# Side-chain swaps in a minibinder against HrtA

The target was the putative hemin import ATP-binding protein HrtA from Bacillota.

Target sequence: MEICRLVNVKKSYESGEEVTPIEQVSLIINSGDFICIEGPSGIGKSTLLYIIGGLLDATSGDIYIDGKNINTMTDKELTDIRGDKIGFIFQDSNLIQALTIEENLLFVQSMSCKKKDYTQIKYYLTRLGLWERRNYLPSEISGGQRRRAMVACALIKDPLLILADEPTNDLDEHWAKEVLSLLSEAVDNGKSVVLVTHNTHWAEKAHLRFDLSQGVLYRKI

Starting minibinder sequence: MTLEEIKKKYEEHKKINPSPNVLPDFLEENPEVSVKDFFFYLYFDDGFELSLKLSPEAVELIRNFIR

The two are predicted to dock like this:
Amino acid sequence: MEICRLVNVKKSYESGEEVTPIEQVSLIINSGDFICIEGPSGIGKSTLLYIIGGLLDATSGDIYIDGKNINTMTDKELTDIRGDKIGFIFQDSNLIQALTIEENLLFVQSMSCKKKDYTQIKYYLTRLGLWERRNYLPSEISGGQRRRAMVACALIKDPLLILADEPTNDLDEHWAKEVLSLLSEAVDNGKSVVLVTHNTHWAEKAHLRFDLSQGVLYRKI
Amino acid sequence: MTLEEIKKKYEEHKKINPSPNVLPDFLEENPEVSVKDFFFYLYFDDGFELSLKLSPEAVELIRNFIR
């Protein structure tokens, strides 16, 4: 079952000169897929994830999420897609500094149409070793703890599609394995994961592997 | 409304109406902008570095959203 499809997607930027980090990308993401996209830092992997997630408009091409072209969606449909169906683990921290860790998870839940689920908050914070720190501000916890809180934020809304930009960055081996275990569990439950990383160890766990080079995806397996 | 359209609208608002209460003022003056979409924009595009500069009223607006 298809969750997301890209058809000849291009992204160009004009800032004095034209830069095209995504030249032509087509990709089908099915339920239960664990996809890894590899490539050097700064080549356009985050741009591609943002486009897949509907967070960044493509310059041209078509993007379908849950069977519907995003260019034909109403404002309501776009809000629901972004709030309910897509979980994003960002490379940089996007935790709200004025809110506790628990409040950050509640904020992400509130962007969805789903009911708040405090049991799931406790579940993810416990799995990620953050339950005792749930009332702390992001500035009061370590970089690795903030990374794990960001993982919890992405998962808490029970998305169909999880987009992970270097999700194990700043984590020791134990927590990296726990994060990947949570992502694998989502895949086993019929969700889709697209992981961007330069770490060969995590790339080897993917069902499908691609290399992003000069704006084009090349299938590795 | 796309996140890029919300961004453009918010940036123009900030130029015209600089204020410690820019977040609640923006939403009050632009009722056509979905509160969910605006907070989605803040979460994904504007960066949380700006959250360190939020007024107490702006923080309370966010807390009311999560309640």

Every structure and binding outcome below was predicted by computation, and none was measured.

1. The first variant changed binder methionine 1 to lysine and phenylalanine 39 to methionine. Predicted binding was reduced. Position 1 lost its backbone hydrogen bond to target Asp75, and binder Asp37 lost its salt bridge to target Arg82. Met39 still lay against target Phe107, though it may have matched that ring less well than phenylalanine had. The starting design remained the parent.

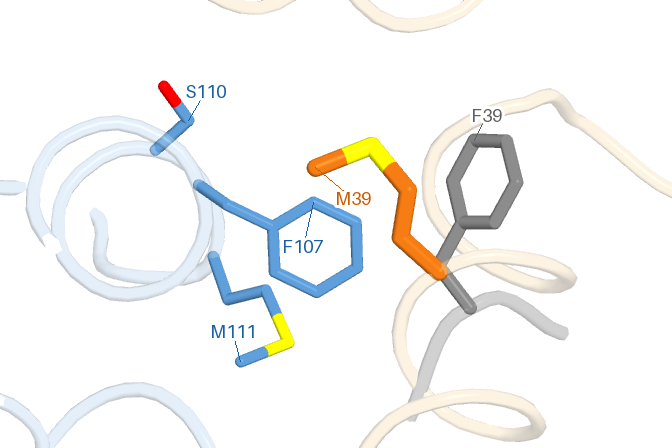
Phenylalanine 39 to methionine near target Phe107, Ser110 and Met111, with the old side chain gray, the new one orange and target residues blue. In every panel, a dashed line is a polar contact in that particular model; only those that persist from model to model count as bonds in the text.

2. Binder serine 34 was swapped to threonine, phenylalanine 39 to leucine and serine 51 to proline. The predicted effect was negative, and the parent was kept. The model could not place this variant reliably, so its contacts were unknown. The serines had only grazed target Thr79 and Gln97, leaving the loss of the ring beside target Phe107, or proline's constraint on the loop, as plausible causes.

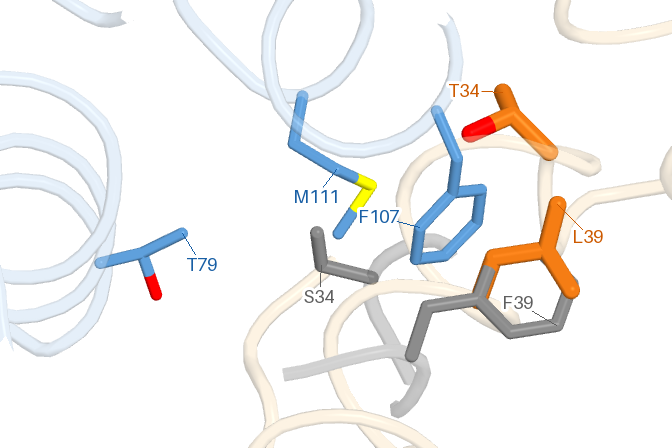
Phenylalanine 39 to leucine and serine 34 to threonine, with target Thr79, Phe107 and Met111.

3. Binder threonine 2 became serine, and phenylalanine 40 became isoleucine. Predicted binding was improved, making this variant the parent. Phe40 had rested against target Leu55, Arg82 and Met111, whereas Ile40 kept Met111 and met Thr79 and Gly83. A compact, branched side chain may have fitted this helical surface better. Ser2 made no lasting contact, although its contribution could not be excluded.

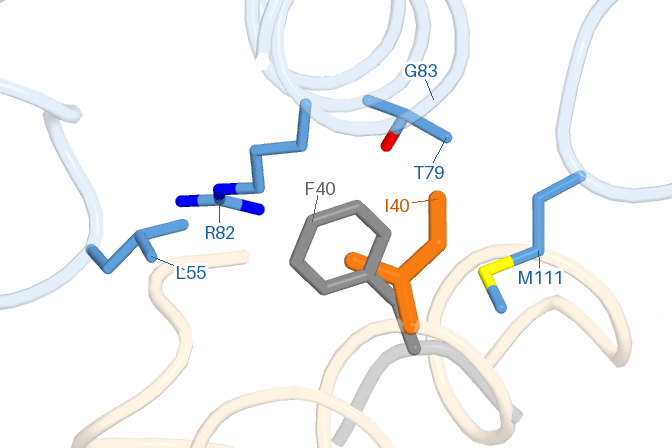
Phenylalanine 40 to isoleucine among target Leu55, Thr79, Arg82, Gly83 and Met111.

4. This variant took binder glutamate 29 to alanine and leucine 50 to tryptophan. It was more likely to bind, by the model, and both swaps were carried forward. Position 29 stayed clear of the target. Loop residue Leu50 had touched target Ile96 and Phe107; Trp50 kept only Ile96, which binder Ser51 now also reached. The broad indole may have settled the loop over Ile96, but the contacts did not clearly explain the gain.

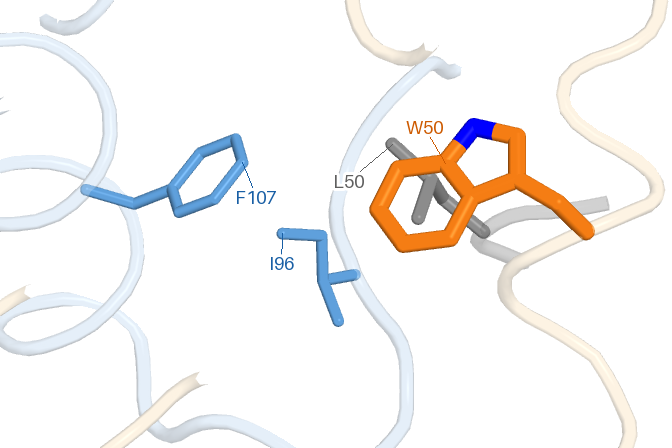
Leucine 50 to tryptophan beside target Ile96 and Phe107.

5. Binder phenylalanine 44 was changed to leucine and isoleucine 66 to histidine. Predicted binding was greatly reduced, and the parent stood. No dependable complex emerged. In the parent, Phe44 had covered target Leu55, Arg82 and Phe90, while Ile66 had nestled against Glu103, Leu106 and Phe107. Shrinking one hydrophobic anchor and making the other polar probably weakened the packing, though either swap might have dominated.

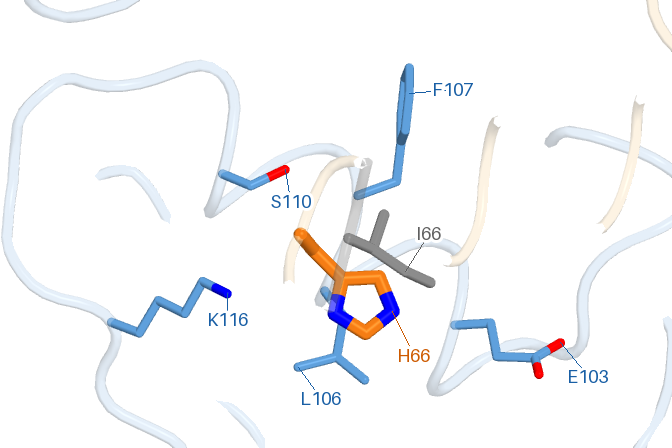
Isoleucine 66 to histidine, with target Glu103, Leu106, Phe107, Ser110 and Lys116.

6. Binder phenylalanine 44 went to tyrosine, together with aspartate 46 to alanine. The predicted effect was positive, and the variant became the parent. Tyr44 stayed against target Leu55 and Arg82, gave up Phe90 and formed a hydrogen bond to Lys157. Its hydroxyl seemed to suit a hydrophobic site with a polar edge. Binder Lys36 also bonded to the backbone of target Ser112, and binder Phe39 reached target Met111. Position 46 had no persistent contact in either form.

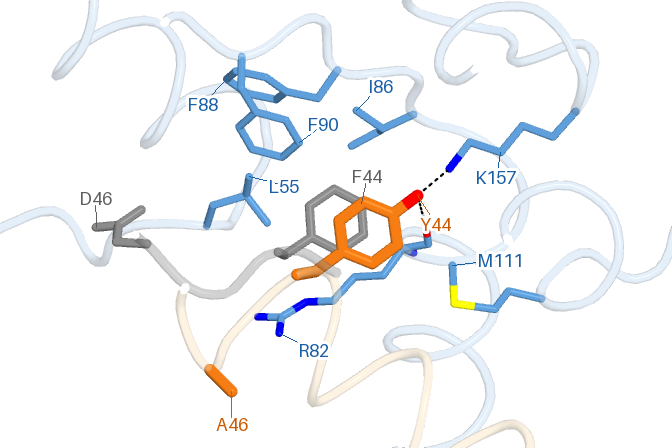
Phenylalanine 44 to tyrosine and aspartate 46 to alanine, with target Leu55, Arg82, Phe90 and Lys157.

7. The swaps were binder aspartate 45 to tyrosine and serine 51 to lysine. By the model, the variant was less likely to bind, so neither was retained. Position 45 traded a salt bridge with target Arg82 for packing and a backbone hydrogen bond at Leu55. Position 51 shifted from target Ile96 to Gln97. The binder gained contacts with target Phe90, Asn94 and Gln97, but the new contacts of its Lys36 and Phe39 disappeared. These mixed changes singled out no cause.

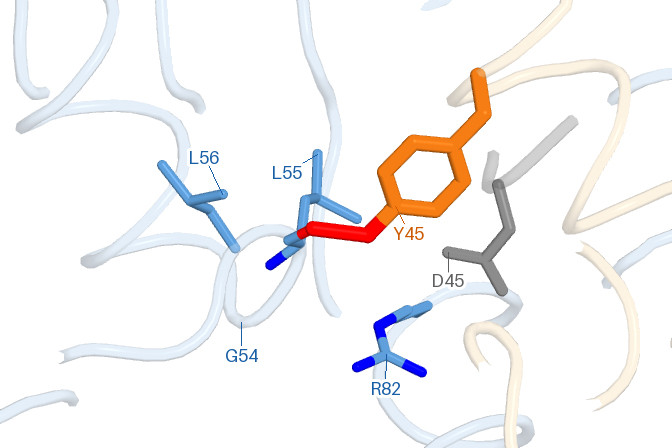
Aspartate 45 to tyrosine near target Gly54, Leu55, Leu56 and Arg82.

8. Binder leucine 3 was swapped to phenylalanine and phenylalanine 65 to valine. The predicted effect was strongly negative, leaving the parent in place. Phe65 had spanned target Phe107, Ser110 and Met111; Val65 packed only against Phe107, although it made a backbone hydrogen bond to Ser110. Valine was probably too short to cover this patch. Phe3 kept target Arg82 but lost Thr79, and binder Glu4 came near the like charge of target Asp57, which may have added to the cost.

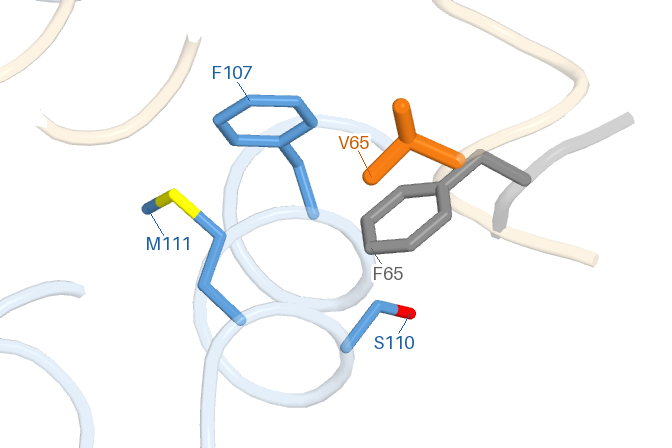
Phenylalanine 65 to valine against target Phe107, Ser110 and Met111.

9. Binder lysine 36 became leucine, aspartate 45 became tyrosine and lysine 53 became asparagine. Predicted binding was improved, and all three swaps passed into the new parent. Leu36 gave up lysine's hydrogen bond to target Ser112 and lay between Thr79 and Met111, where a nonpolar side chain plausibly fitted better. Binder Met1 and Asp37 gained hydrogen bonds to target Asp75 and Thr79, respectively, while position 53 remained out of contact. Tyr45 engaged target Leu55 as in variant 7, so the opposite outcomes probably reflected the accompanying swaps.

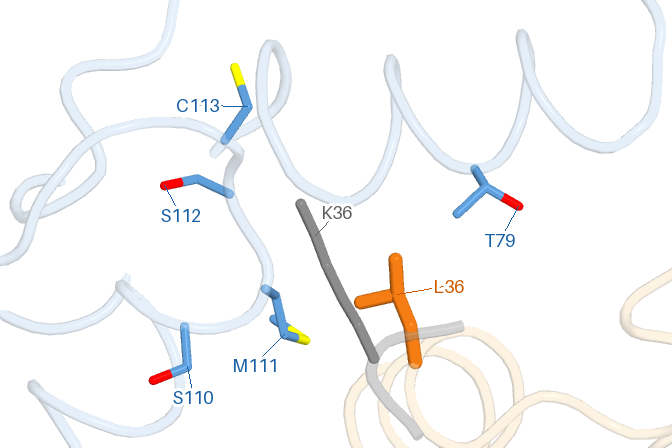
Lysine 36 to leucine, with target Thr79, Met111 and Ser112.

10. This variant changed binder tyrosine 44 to phenylalanine and serine 51 to proline. It was far less likely to bind, by the model, and was dropped. Phe44 preserved the parent's packing against target Leu55, Arg82 and Phe90, but lost the hydrogen bonds to Lys157 and the backbones of Arg82 and Ile86. Pro51 abandoned target Ile96 and Gln97, including a hydrogen bond to the Gln97 backbone, and binder Phe48 also left Gln97. Both the missing hydroxyl and the altered loop probably mattered.

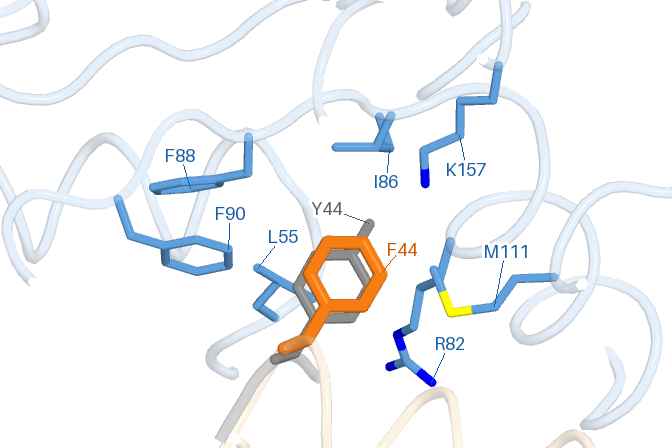
Tyrosine 44 to phenylalanine among target Leu55, Arg82, Ile86, Phe90 and Lys157.

11. Binder leucine 36 went to glutamine and phenylalanine 48 to leucine. Predicted binding was reduced, and the parent was retained. Gln36 hydrogen-bonded to the backbone of target Met111 but no longer covered Thr79, much like the earlier lysine. Leu48 merely skimmed the target loop where Phe48 had rested on Asn94 and Gln97, and binder Tyr43 lost target Phe90. The added hydrogen bond apparently did not repay the lost packing.

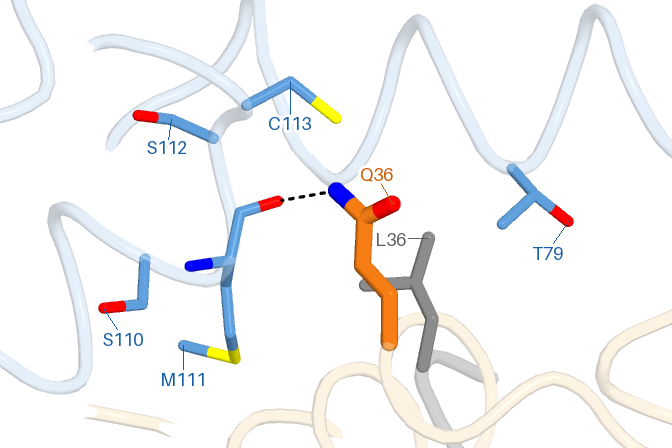
Leucine 36 to glutamine near target Thr79, Ser110, Met111 and Ser112.

12. Binder tyrosine 43 was changed to phenylalanine and arginine 63 to isoleucine. The predicted effect was negative, so the parent continued. Phe43 kept target Phe107, Val108 and Met111 and the backbone hydrogen bond to Asn94, but moved from Phe90 toward Ile96. Ile63 could not replace arginine's salt bridge with target Glu103 and hardly reached the surface. That lost charge pair was a likely cause, although binder Tyr44 also lost its bond to target Ile86.

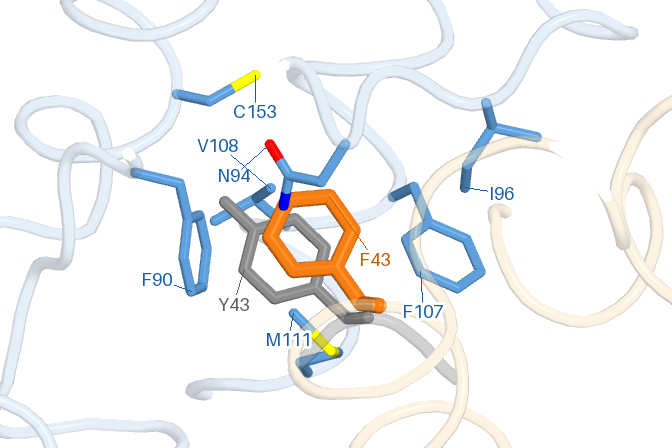
Tyrosine 43 to phenylalanine, with target Phe90, Asn94, Ile96, Phe107, Val108 and Met111.

13. Three binder positions reverted to their starting residues: leucine 36 to lysine, isoleucine 40 to phenylalanine and tyrosine 44 to phenylalanine. The model rated this variant less likely to bind, and it was set aside. Lys36 left target Thr79, and Phe44 again lacked tyrosine's hydrogen bonds. Phe40 touched more of the target than Ile40 had, adding Thr79 and Gly83, yet binder Phe48 lost target Asn94 and Gln97. The result agreed with the earlier gains without separating them.

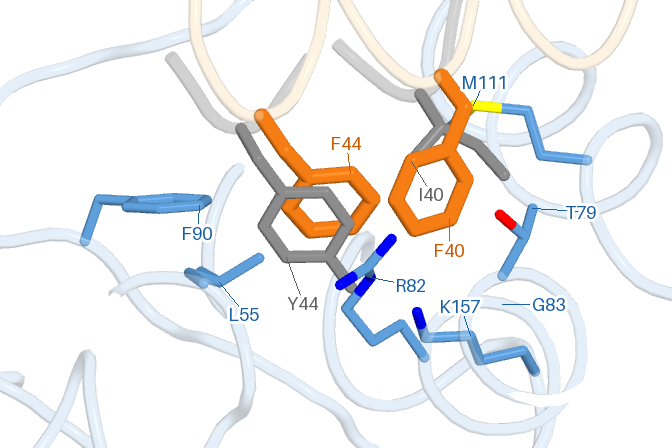
Tyrosine 44 to phenylalanine and isoleucine 40 to phenylalanine, with target Thr79, Arg82, Phe90, Met111 and Lys157.

14. Binder tyrosine 43 became leucine, tyrosine 44 became isoleucine and isoleucine 62 became glutamate. Predicted binding was sharply reduced, and the parent was kept. The model found no trustworthy arrangement for the complex. The swaps removed both central rings and put a charge where Ile62 had met target Leu99 and Phe107. Any of them could have disrupted this largely hydrophobic surface.

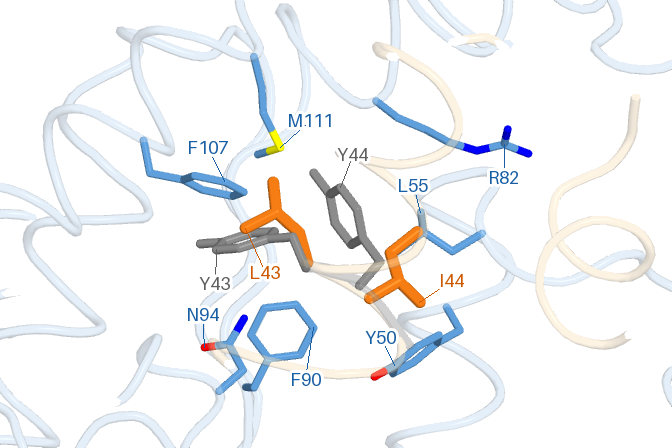
Tyrosine 43 to leucine and tyrosine 44 to isoleucine, laid onto the parent's pose, with target Leu55, Arg82, Phe90, Phe107 and Met111.

15. Binder serine 2 was swapped to glutamate and phenylalanine 48 to isoleucine. The predicted effect was negative, and neither swap was adopted. Where serine had only brushed target Asp75, Glu2 brought a like charge close to it. Ile48 kept target Gln97 but lost Asn94. Repulsion may have contributed, and the result echoed variant 11 in suggesting that a flat ring covered this loop better than a branched chain.

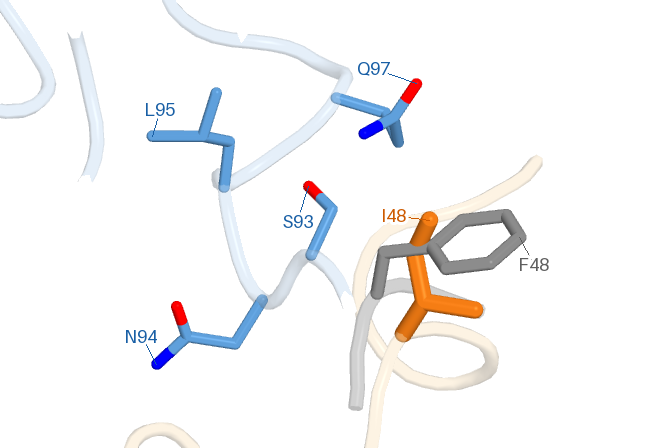
Phenylalanine 48 to isoleucine beside target Ser93, Asn94, Leu95 and Gln97.

The best design was variant 9, which also carried the swaps of variants 3, 4 and 6. Its predicted binding was greatly improved over the start, and its interface was modelled with confidence.

Final minibinder sequence: MSLEEIKKKYEEHKKINPSPNVLPDFLEANPEVSVLDFFIYLYYYAGFEWSLNLSPEAVELIRNFIR

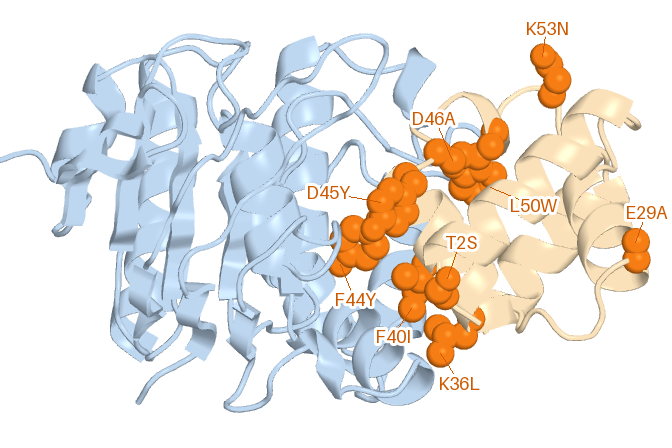
The final complex, with the target pale blue, the binder pale orange and side chains that differ from the start as orange spheres.

Because swaps always came in groups, the preferences at single positions remained inferences. The predictions favored a hydrophobic face over target Phe107 and Met111, built from aromatic rings at binder positions 39, 43 and 65 and aliphatic side chains at 36, 40, 62 and 66. Position 44 was best served by tyrosine, which packed against target Leu55, Arg82 and Phe90 while hydrogen-bonding to Lys157 and the nearby backbone. Along the target loop from Asn94 to Gln97, the model favored binder Phe48, Trp50 and Ser51, and at the rim it favored a positive charge at binder position 63, opposite target Glu103.

The predictions argued against shrinking the binder's rings at 39, 43, 44, 48 and 65, and against polar or charged side chains at 36, 62 and 66. They also disfavored proline or lysine at binder position 51 and an acidic side chain beside target Asp75.